Researcher: The target is a DUF3800 domain-containing protein from Xanthomonadaceae. Its site combines helices, strands and loops, with hydrophobic patches among lysines and arginines.

Target: MDLAFCYLDEAGCPGGLPTANSQIQPVFVLTGLLLPESRIRELTKEYVALKVKYYPAAFAHLNHDLEAMRVELKGAELKKDLRKYHGDPARKTAEHFLDDLIALVKKCEGKLVSRMWIKAVGQPFNGQAVYALTTQKFSNFFQIYLKEREARGLIVADFREPRANSVISHAIFSQKFKRGRKGDVYPSILESPLFGVSDNHAGLQIADILTSAIICPMATHVYCTGYVFSPHVNPKNKYIIQRYRARIRELEYRFFSERKKIYGISVDDKHGGRTVQSLWEWRA

Starting minibinder: QTFTAQEIFLLRPFYTIFLEIVEENGYSDEEMEEDLKDSFENFKDLMVFISGINFDMTAEELKELMNQ

Modelled complex:
């Protein structure tokens, strides 16, 4: 029996966007990183090596390289480096690290599902409900992925507030114990989502990096320019789109359902009702 | 039952995601009315639980509400 994991992480802010000039992030992004269990050991070992290779000063005090998994390179900080001046050493380092990281994820058969929620100015946004709802969508993707591979798996999410975690967990738990014609909606998913600290979990750390450093700033730039006037809508996010949109798209989980191709990366654009194609076809 | 504009706005993402899940699982448009009924009942309690908005309606009634 083969095993796989879906690592969930979010970026952006769960709160509503009260005005066009608000300091609240104008998007909320949830991402699932699908990884076969058989590749996680290789992924972890090489991910540790990439951290030490590109950020040796951050890990110089460690007794051995594996302790690097307790010192996280946050995607939000990498994003800041990616937006620096062309030629800045920190930008170059972040780009080379991310290039190699994405290549590593691809080599290890990693696939992405992601949903970009673009907030309407002045409208309510319930981030906790949206997280739980999006987790249902990703659990359905994961069930399909597992069935295709004749595998079973677990959803692993970053630790958050315990009551919020319980609500999200119950949302999946209740679908596994449905009565009537459908029965267990997620028969290949072994258990309701498990929540953990990202320390010592390469999948969670990589999901943070891809979501926060790449997908979230790309979504913010493409879908919020002209609608939101805050520092989050940074014109230098174009550098992230130019370098990484094709590489992210290459990792997208896709499948056929009744002769229709279904795509793992999607957007809910409250400003213009645009699709994810606005990201893929974006031009400076 | 009637809903405020705010409740309709908050329910819309749930309806959208539900329809996407139905599409992912492969129901035809015609079968969607029959299979949607069964799938919607399974998902309805979840939508109430997550949204906090109490409602009891058919998939057809929700579709009409969302298309107003």
């Amino acid at each position: 029996m083969d095993l796989a994991f879906c690592y969930l992480d979010e970026a952006g802010c769960p709160g509503g966007l009260p005005t066009a000039n608000s300091q609240i992030q104008p998007v909320f992004v949830l991402t699932g990183l699908l990884l076969p269990e058989s590749r996680i050991r290789e992924l972890t070992k090489e991910y540790v090596a990439l951290k030490v290779k590109y950020y040796p000063a951050a890990f110089a005090h460690l007794n051995h390289d594996l302790e690097a998994m307790r010192v996280e390179l946050k995607g939000a900080e990498l994003k800041k480096d990616l937006r620096k001046y062309h030629g800045d050493p920190a930008r170059k380092t972040a780009e080379h690290f991310l290039d190699d990281l994405i290549a590593l994820v691809k080599k290890c058969e990693g696939k992405l599902v992601s949903r970009m929620w673009i907030k309407a100015v002045g409208q309510p946004f319930n981030g906790q409900a949206v997280y739980a709802l999006t987790t249902q969508k990703f659990s359905n993707f994961f069930q399909i992925y597992l069935k295709e591979r004749e595998a079973r798996g677990l959803i692993v999410a970053d630790f958050r507030e315990p009551r919020a975690n319980s609500v999200i967990s119950h949302a999946i738990f209740s679908q596994k114990f449905k009565r009537g014609r459908k029965g267990d909606v997620y028969p290949s998913i072994l258990e309701s989502p498990l929540f953990g600290v990202s320390d010592n979990h390469a999948g969670l750390q990589i999901a943070d990096i891809l979501t926060s450093a790449i997908i979230c700033p790309m979504a913010t730039h493409v879908y919020c320019t002209g609608y939101v006037f805050s520092p989050h809508v940074n014109p230098k996010n174009k550098y992230i789109i130019q370098r990484y949109r094709a590489r992210i798209r290459e990792l997208e989980y896709r499948f056929f359902s009744e002769r229709k191709k279904i795509y793992g990366i999607s957007v809910d654009d409250k400003h213009g009702g645009r699709t994810v194609q606005s990201l893929w076809e974006w031009r400076a | 039952q009637t809903f405020t504009a705010q409740e309709i706005f908050l329910l819309r993402p749930f309806y959208t995601i539900f329809l996407e899940i139905v599409e992912e699982n492969g129901y035809s448009d015609e079968e969607m009315e029959e299979d949607l009924k069964d799938s919607f009942e399974n998902f309805k309690d979840l939508m109430v639980f997550i949204s906090g908005i109490n409602f009891d309606m058919t998939a057809e009634e929700l579709k009409e509400l969302m298309n107003q």

Modeller: Every structure and outcome here is a computational prediction, not an assay result. Residues numbered up to 68 are the binder's, and higher numbers are the target's. Each mutant is compared with the parent, the best design so far.

Researcher: What do p.Phe14Leu in helix 1 and p.Asp38Asn in helix 2 do?

Modeller: Predicted binding is much weaker. Leu14 keeps phenylalanine's contact with target Leu133 and adds Ala129, while residue 38 only grazes the target either way. Lost aromatic bulk or negative charge may matter, but the contacts don't explain so large a drop.

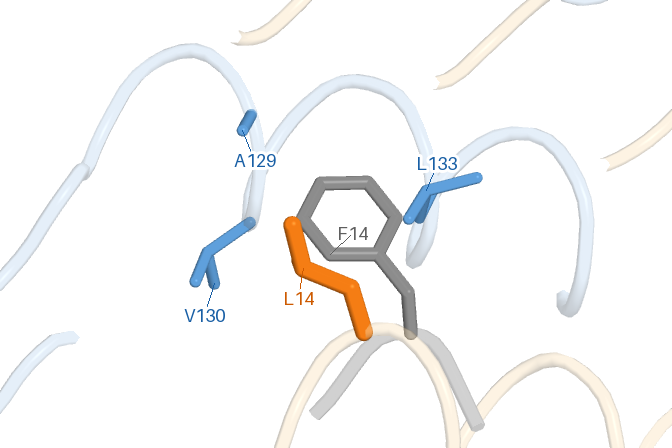
The p.Phe14Leu site beside Ala129 and Leu133, with the old side chain gray, the new orange and target residues blue. Each close-up shows one of several predicted models, with close polar atoms joined by dashes; the text follows the consensus of the predictions, so the two can differ.

Researcher: And p.Phe9Leu with p.Asn42Arg?

Modeller: Computed binding goes up, making this the parent. Leu9 still meets target Gln123 and Pro124 but loses Lys270. Arg42, in helix 2, stays against Gln175 and Lys178, adding Val185 and a hydrogen bond to the Gly183 backbone. Its reach may help, though neither mutation is isolated.

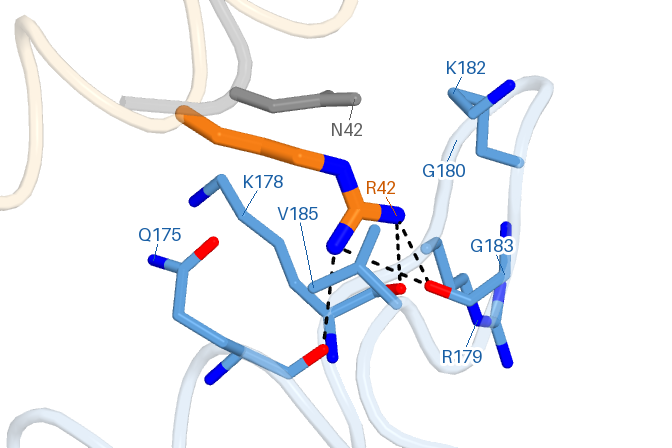
The p.Asn42Arg site with target Gln175, Lys178, Gly183 and Val185.

Researcher: What about p.Leu9Phe with p.Pro13Thr?

Modeller: The modelled interface improves, and both carry forward. The restored Phe9 lies against target Pro124, Phe125, Asn126, Val130 and Lys270. Thr13 keeps proline's Trp117 contact and adds Leu133. Removing proline may also steady helix 1.

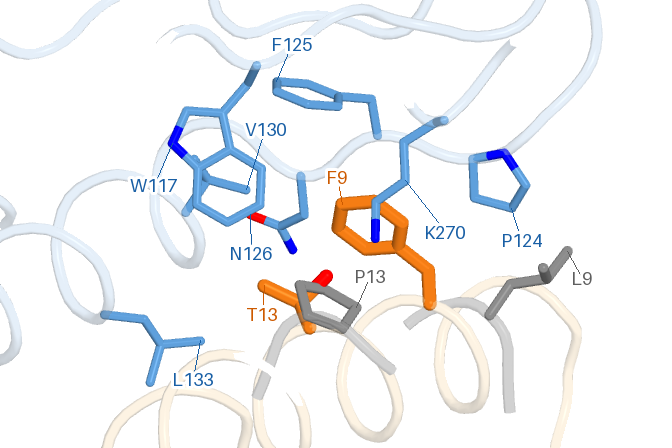
Mutations p.Leu9Phe and p.Pro13Thr with target Trp117, Pro124, Phe125 and Leu133.

Researcher: How do p.Ala5Gly and p.Asp35Pro fare?

Modeller: This is a poorer predicted binder. Gly5 mostly loses alanine's contact with target Pro124, and Pro35 gives up salt bridges to Arg181 and Lys182. Both replacements could also destabilize their helices.

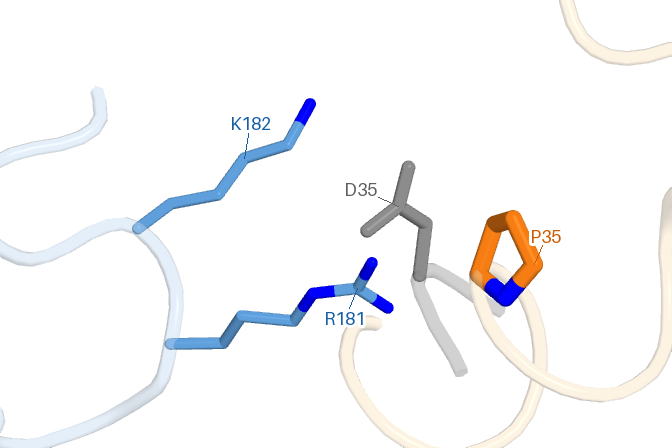
The p.Asp35Pro site with target Arg181 and Lys182.

Researcher: And p.Glu20Leu with p.Asp45Gln?

Modeller: The mutant is far less likely to bind, by the model, and cannot be placed reliably. In the parent, Glu20 pairs with target Arg115 and Lys137, and Asp45 with Lys178. Neutral replacements presumably leave those positive charges poorly matched.

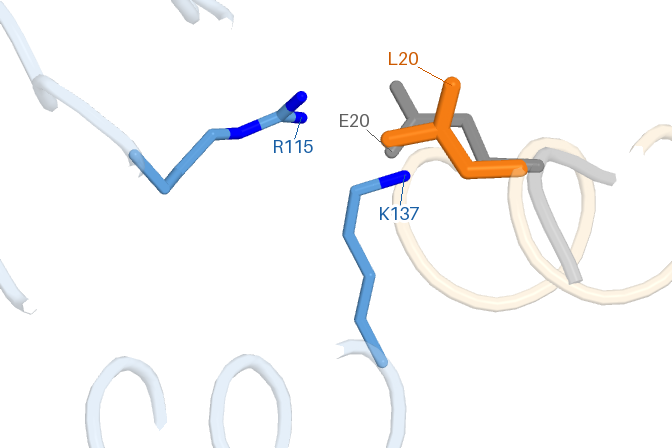
Mutation p.Glu20Leu overlaid on the parent's pose, with target Arg115 and Lys137.

Researcher: What happens with p.Phe14Ala and p.Leu46Ala?

Modeller: Computed binding falls sharply, leaving the pose uncertain. Phe14 rests on target Leu133 in the parent, and Leu46 on Gln136 and Ala171. Alanines are probably too short to fill these spaces.

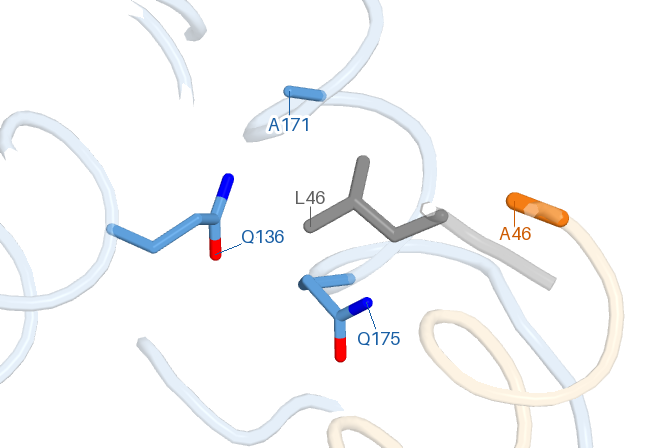
Mutation p.Leu46Ala overlaid on the parent's pose, with target Gln136 and Ala171.

Researcher: And p.Glu31Asp with p.Phe49Glu, both in helix 2?

Modeller: Predicted binding is far weaker, with no dependable arrangement. Shortening Glu31 could strain its salt bridge to target Lys182, while Glu49 puts charge where a ring covers Val167 and His170. Either could contribute.

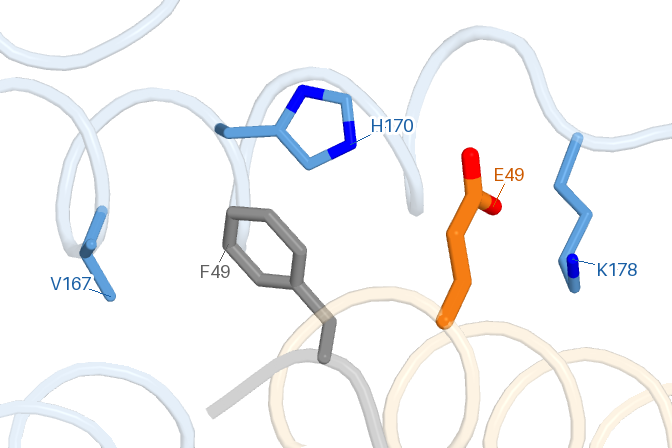
Mutation p.Phe49Glu overlaid on the parent's pose, with target Val167 and His170.

Researcher: What about p.Ala5Val with p.Glu23Gln?

Modeller: Predicted binding is about the same, so the parent stays. Val5 still touches target Pro124. Gln23 keeps the backbone hydrogen bond to Ser257 and the Ile262 contact but loses the Lys260 salt bridge, suggesting that this pair is dispensable.

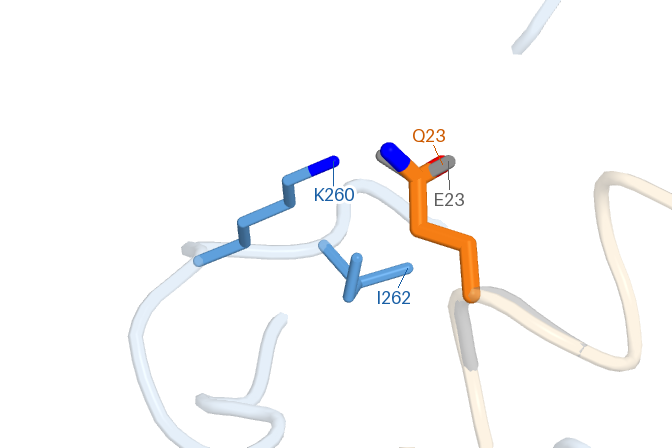
The p.Glu23Gln site with target Lys260 and Ile262.

Researcher: And p.Leu10Ile alone?

Modeller: Computed binding holds level, and Leu10 stays. Isoleucine keeps the contact with target Asn126 and adds Ala129, so these similar hydrophobic side chains seem interchangeable here.

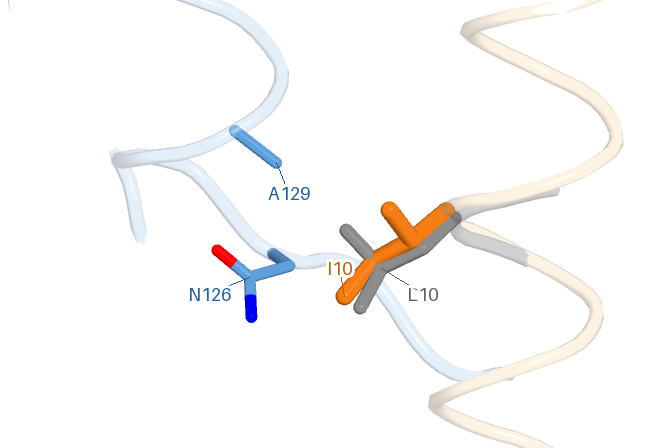
The p.Leu10Ile site with target Asn126 and Ala129.

Researcher: How about p.Leu10Tyr with p.Glu24Trp?

Modeller: The modelled interface deteriorates greatly. Tyr10 gains a hydrogen bond to target Asn126. Trp24 still meets Phe141 and Phe255 but loses glutamate's salt bridge to Lys137 and hydrogen bond to Asn140. Nearby, binder Gly26 loses its backbone bond to Ser257, perhaps displaced by the bulky ring.

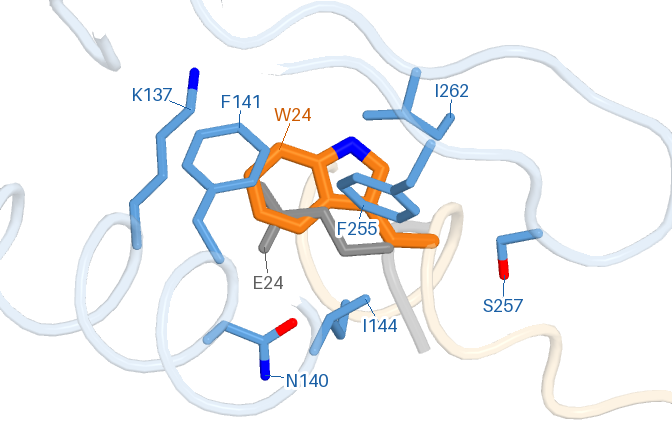
The p.Glu24Trp site with target Lys137, Asn140, Phe141 and Phe255.

Researcher: And p.Glu23Met with p.Phe43Arg?

Modeller: This is a much poorer predicted binder, without a trustworthy pose. Met23 cannot form the salt bridge to target Lys260, and Arg43 replaces a ring lying against Gln136. Since glutamine is tolerated at 23, suspicion falls on the new positive charge, though it isn't isolated.

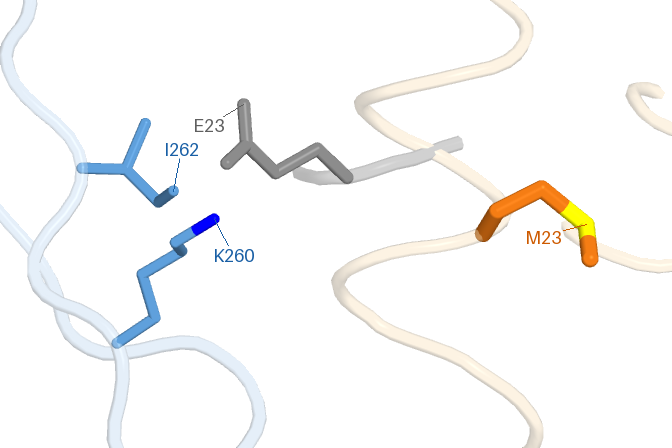
Mutation p.Glu23Met overlaid on the parent's pose, with target Lys260 and Ile262.

Researcher: What do p.Glu20Gln and p.Glu24Thr do?

Modeller: Computed binding goes down. Gln20 hydrogen-bonds to target Lys137, and Thr24 still touches Phe141 and Phe255, but the salt bridges to Arg115 and Lys137 disappear, as does residue 24's hydrogen bond to Asn140. Polarity apparently cannot replace charge here.

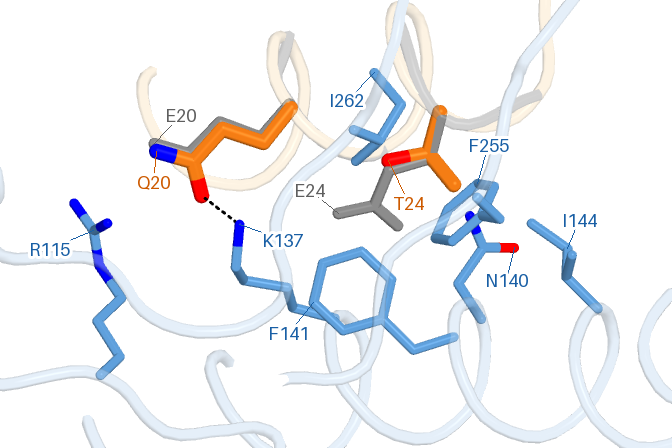
Mutations p.Glu20Gln and p.Glu24Thr with target Arg115, Lys137, Asn140 and Phe141.

Researcher: And p.Phe49Gln with p.Ile50Val?

Modeller: By the model, binding becomes far less likely, and no reliable complex emerges. The parent's Phe49 covers target Val167 and His170, while Ile50 meets Ala129, Ala132 and Leu133. A polar residue and a shorter one probably cover this largely hydrophobic surface poorly.

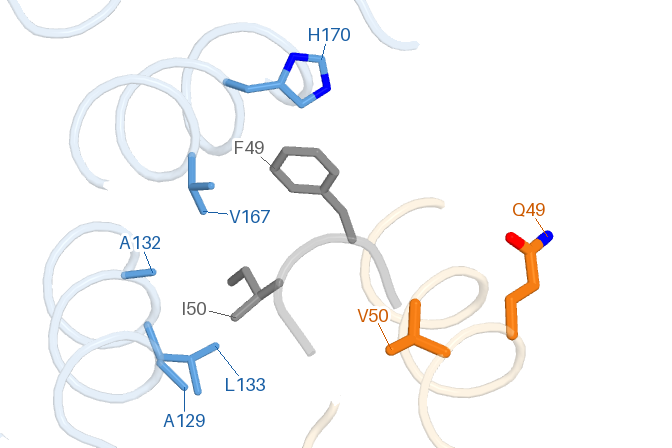
Mutations p.Phe49Gln and p.Ile50Val overlaid on the parent's pose, with target Ala129, Leu133, Val167 and His170.

Researcher: What about p.Asp35Ser?

Modeller: Predicted binding is essentially unchanged, and the parent stays. A hydrogen bond to target Lys182 replaces the salt bridges to Arg181 and Lys182. The earlier loss with Gly5 and Pro35 therefore probably reflects something other than charge.

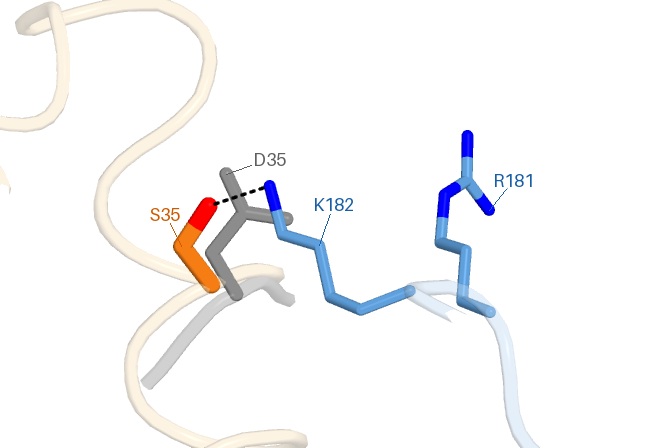
The p.Asp35Ser site with target Arg181 and Lys182.

Researcher: And p.Glu23Ile with p.Leu46Val?

Modeller: This is a comparable predicted binder, and neither is kept. Ile23 loses target Lys260 and Ile262 but retains the backbone bond to Ser257. Val46 keeps Gln136 and Ala171 and adds Gln175, so a somewhat smaller hydrophobic residue seems sufficient.

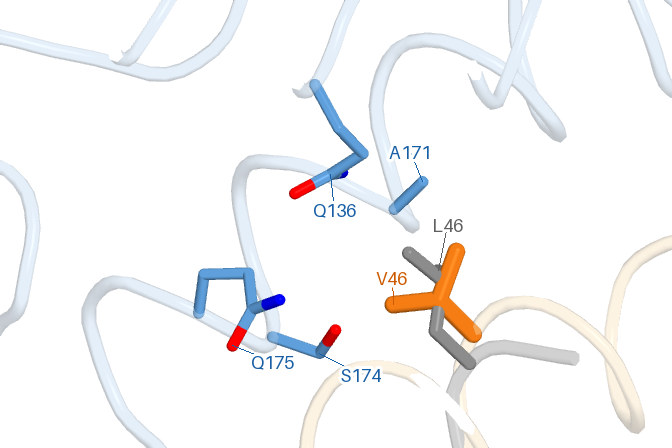
The p.Leu46Val site with target Gln136, Ala171 and Gln175.

Researcher: How does p.Ser51Glu fare?

Modeller: Predicted binding is stronger, and this becomes the parent. Ser51, in helix 2, has no lasting target contact, whereas the longer glutamate hydrogen-bonds to Asn126. Elsewhere, binder Asp35, Asp38 and Ser39 engage target Lys178, while some bonds to Arg181 and Lys182 go. That rearrangement may contribute too.

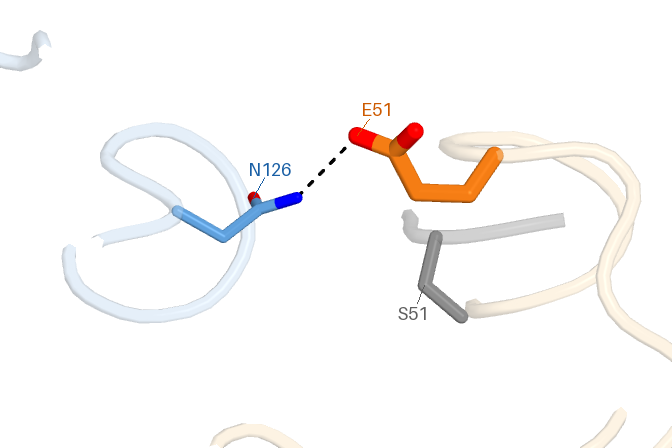
Mutation p.Ser51Glu with target Asn126, the earlier binder overlaid on the mutant's pose.

Researcher: And p.Ile21Thr?

Modeller: Computed binding hardly moves, so Ile21 stays. Isoleucine lies against target Lys137 and Asn140, whereas the smaller threonine only brushes Asn140. A new salt bridge from binder Glu30 to Arg181 may compensate.

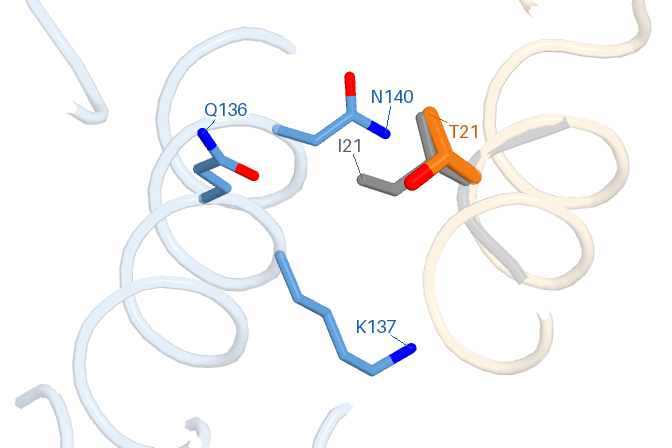
The p.Ile21Thr site with target Gln136, Lys137 and Asn140.

Researcher: Which design is best overall?

Modeller: The one carrying p.Pro13Thr, p.Asn42Arg and p.Ser51Glu, a far better predicted binder than the start.

Its sequence: QTFTAQEIFLLRTFYTIFLEIVEENGYSDEEMEEDLKDSFERFKDLMVFIEGINFDMTAEELKELMNQ

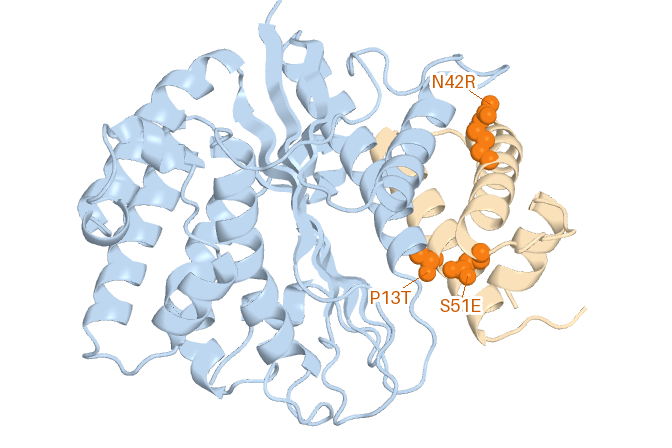
The whole final complex, target pale blue and binder pale orange, with side chains that differ from the start as orange spheres.

Researcher: What does this target want from a binder?

Modeller: The predictions favor glutamates at binder positions 20 and 24, facing target Arg115, Lys137 and Asn140. They also favor hydrophobic coverage: Phe9 on the Pro124 loop, Phe14, Ile17 and Phe43 around Leu133, and Phe49 and Ile50 at Val167. Thr13 fits beside Trp117, and Glu51 supplies polar reach to Asn126. Arg42 is retained but has no clear contact in the final complex.

Positions 21, 23 and 35 tolerate some substitution. The predictions disfavor neutralizing Glu20 and Glu24, replacing the rings at 14, 43 and 49 with smaller or polar side chains, and putting glycine and proline into the helices. Those warnings all come from paired mutations, so each position's share remains an inference.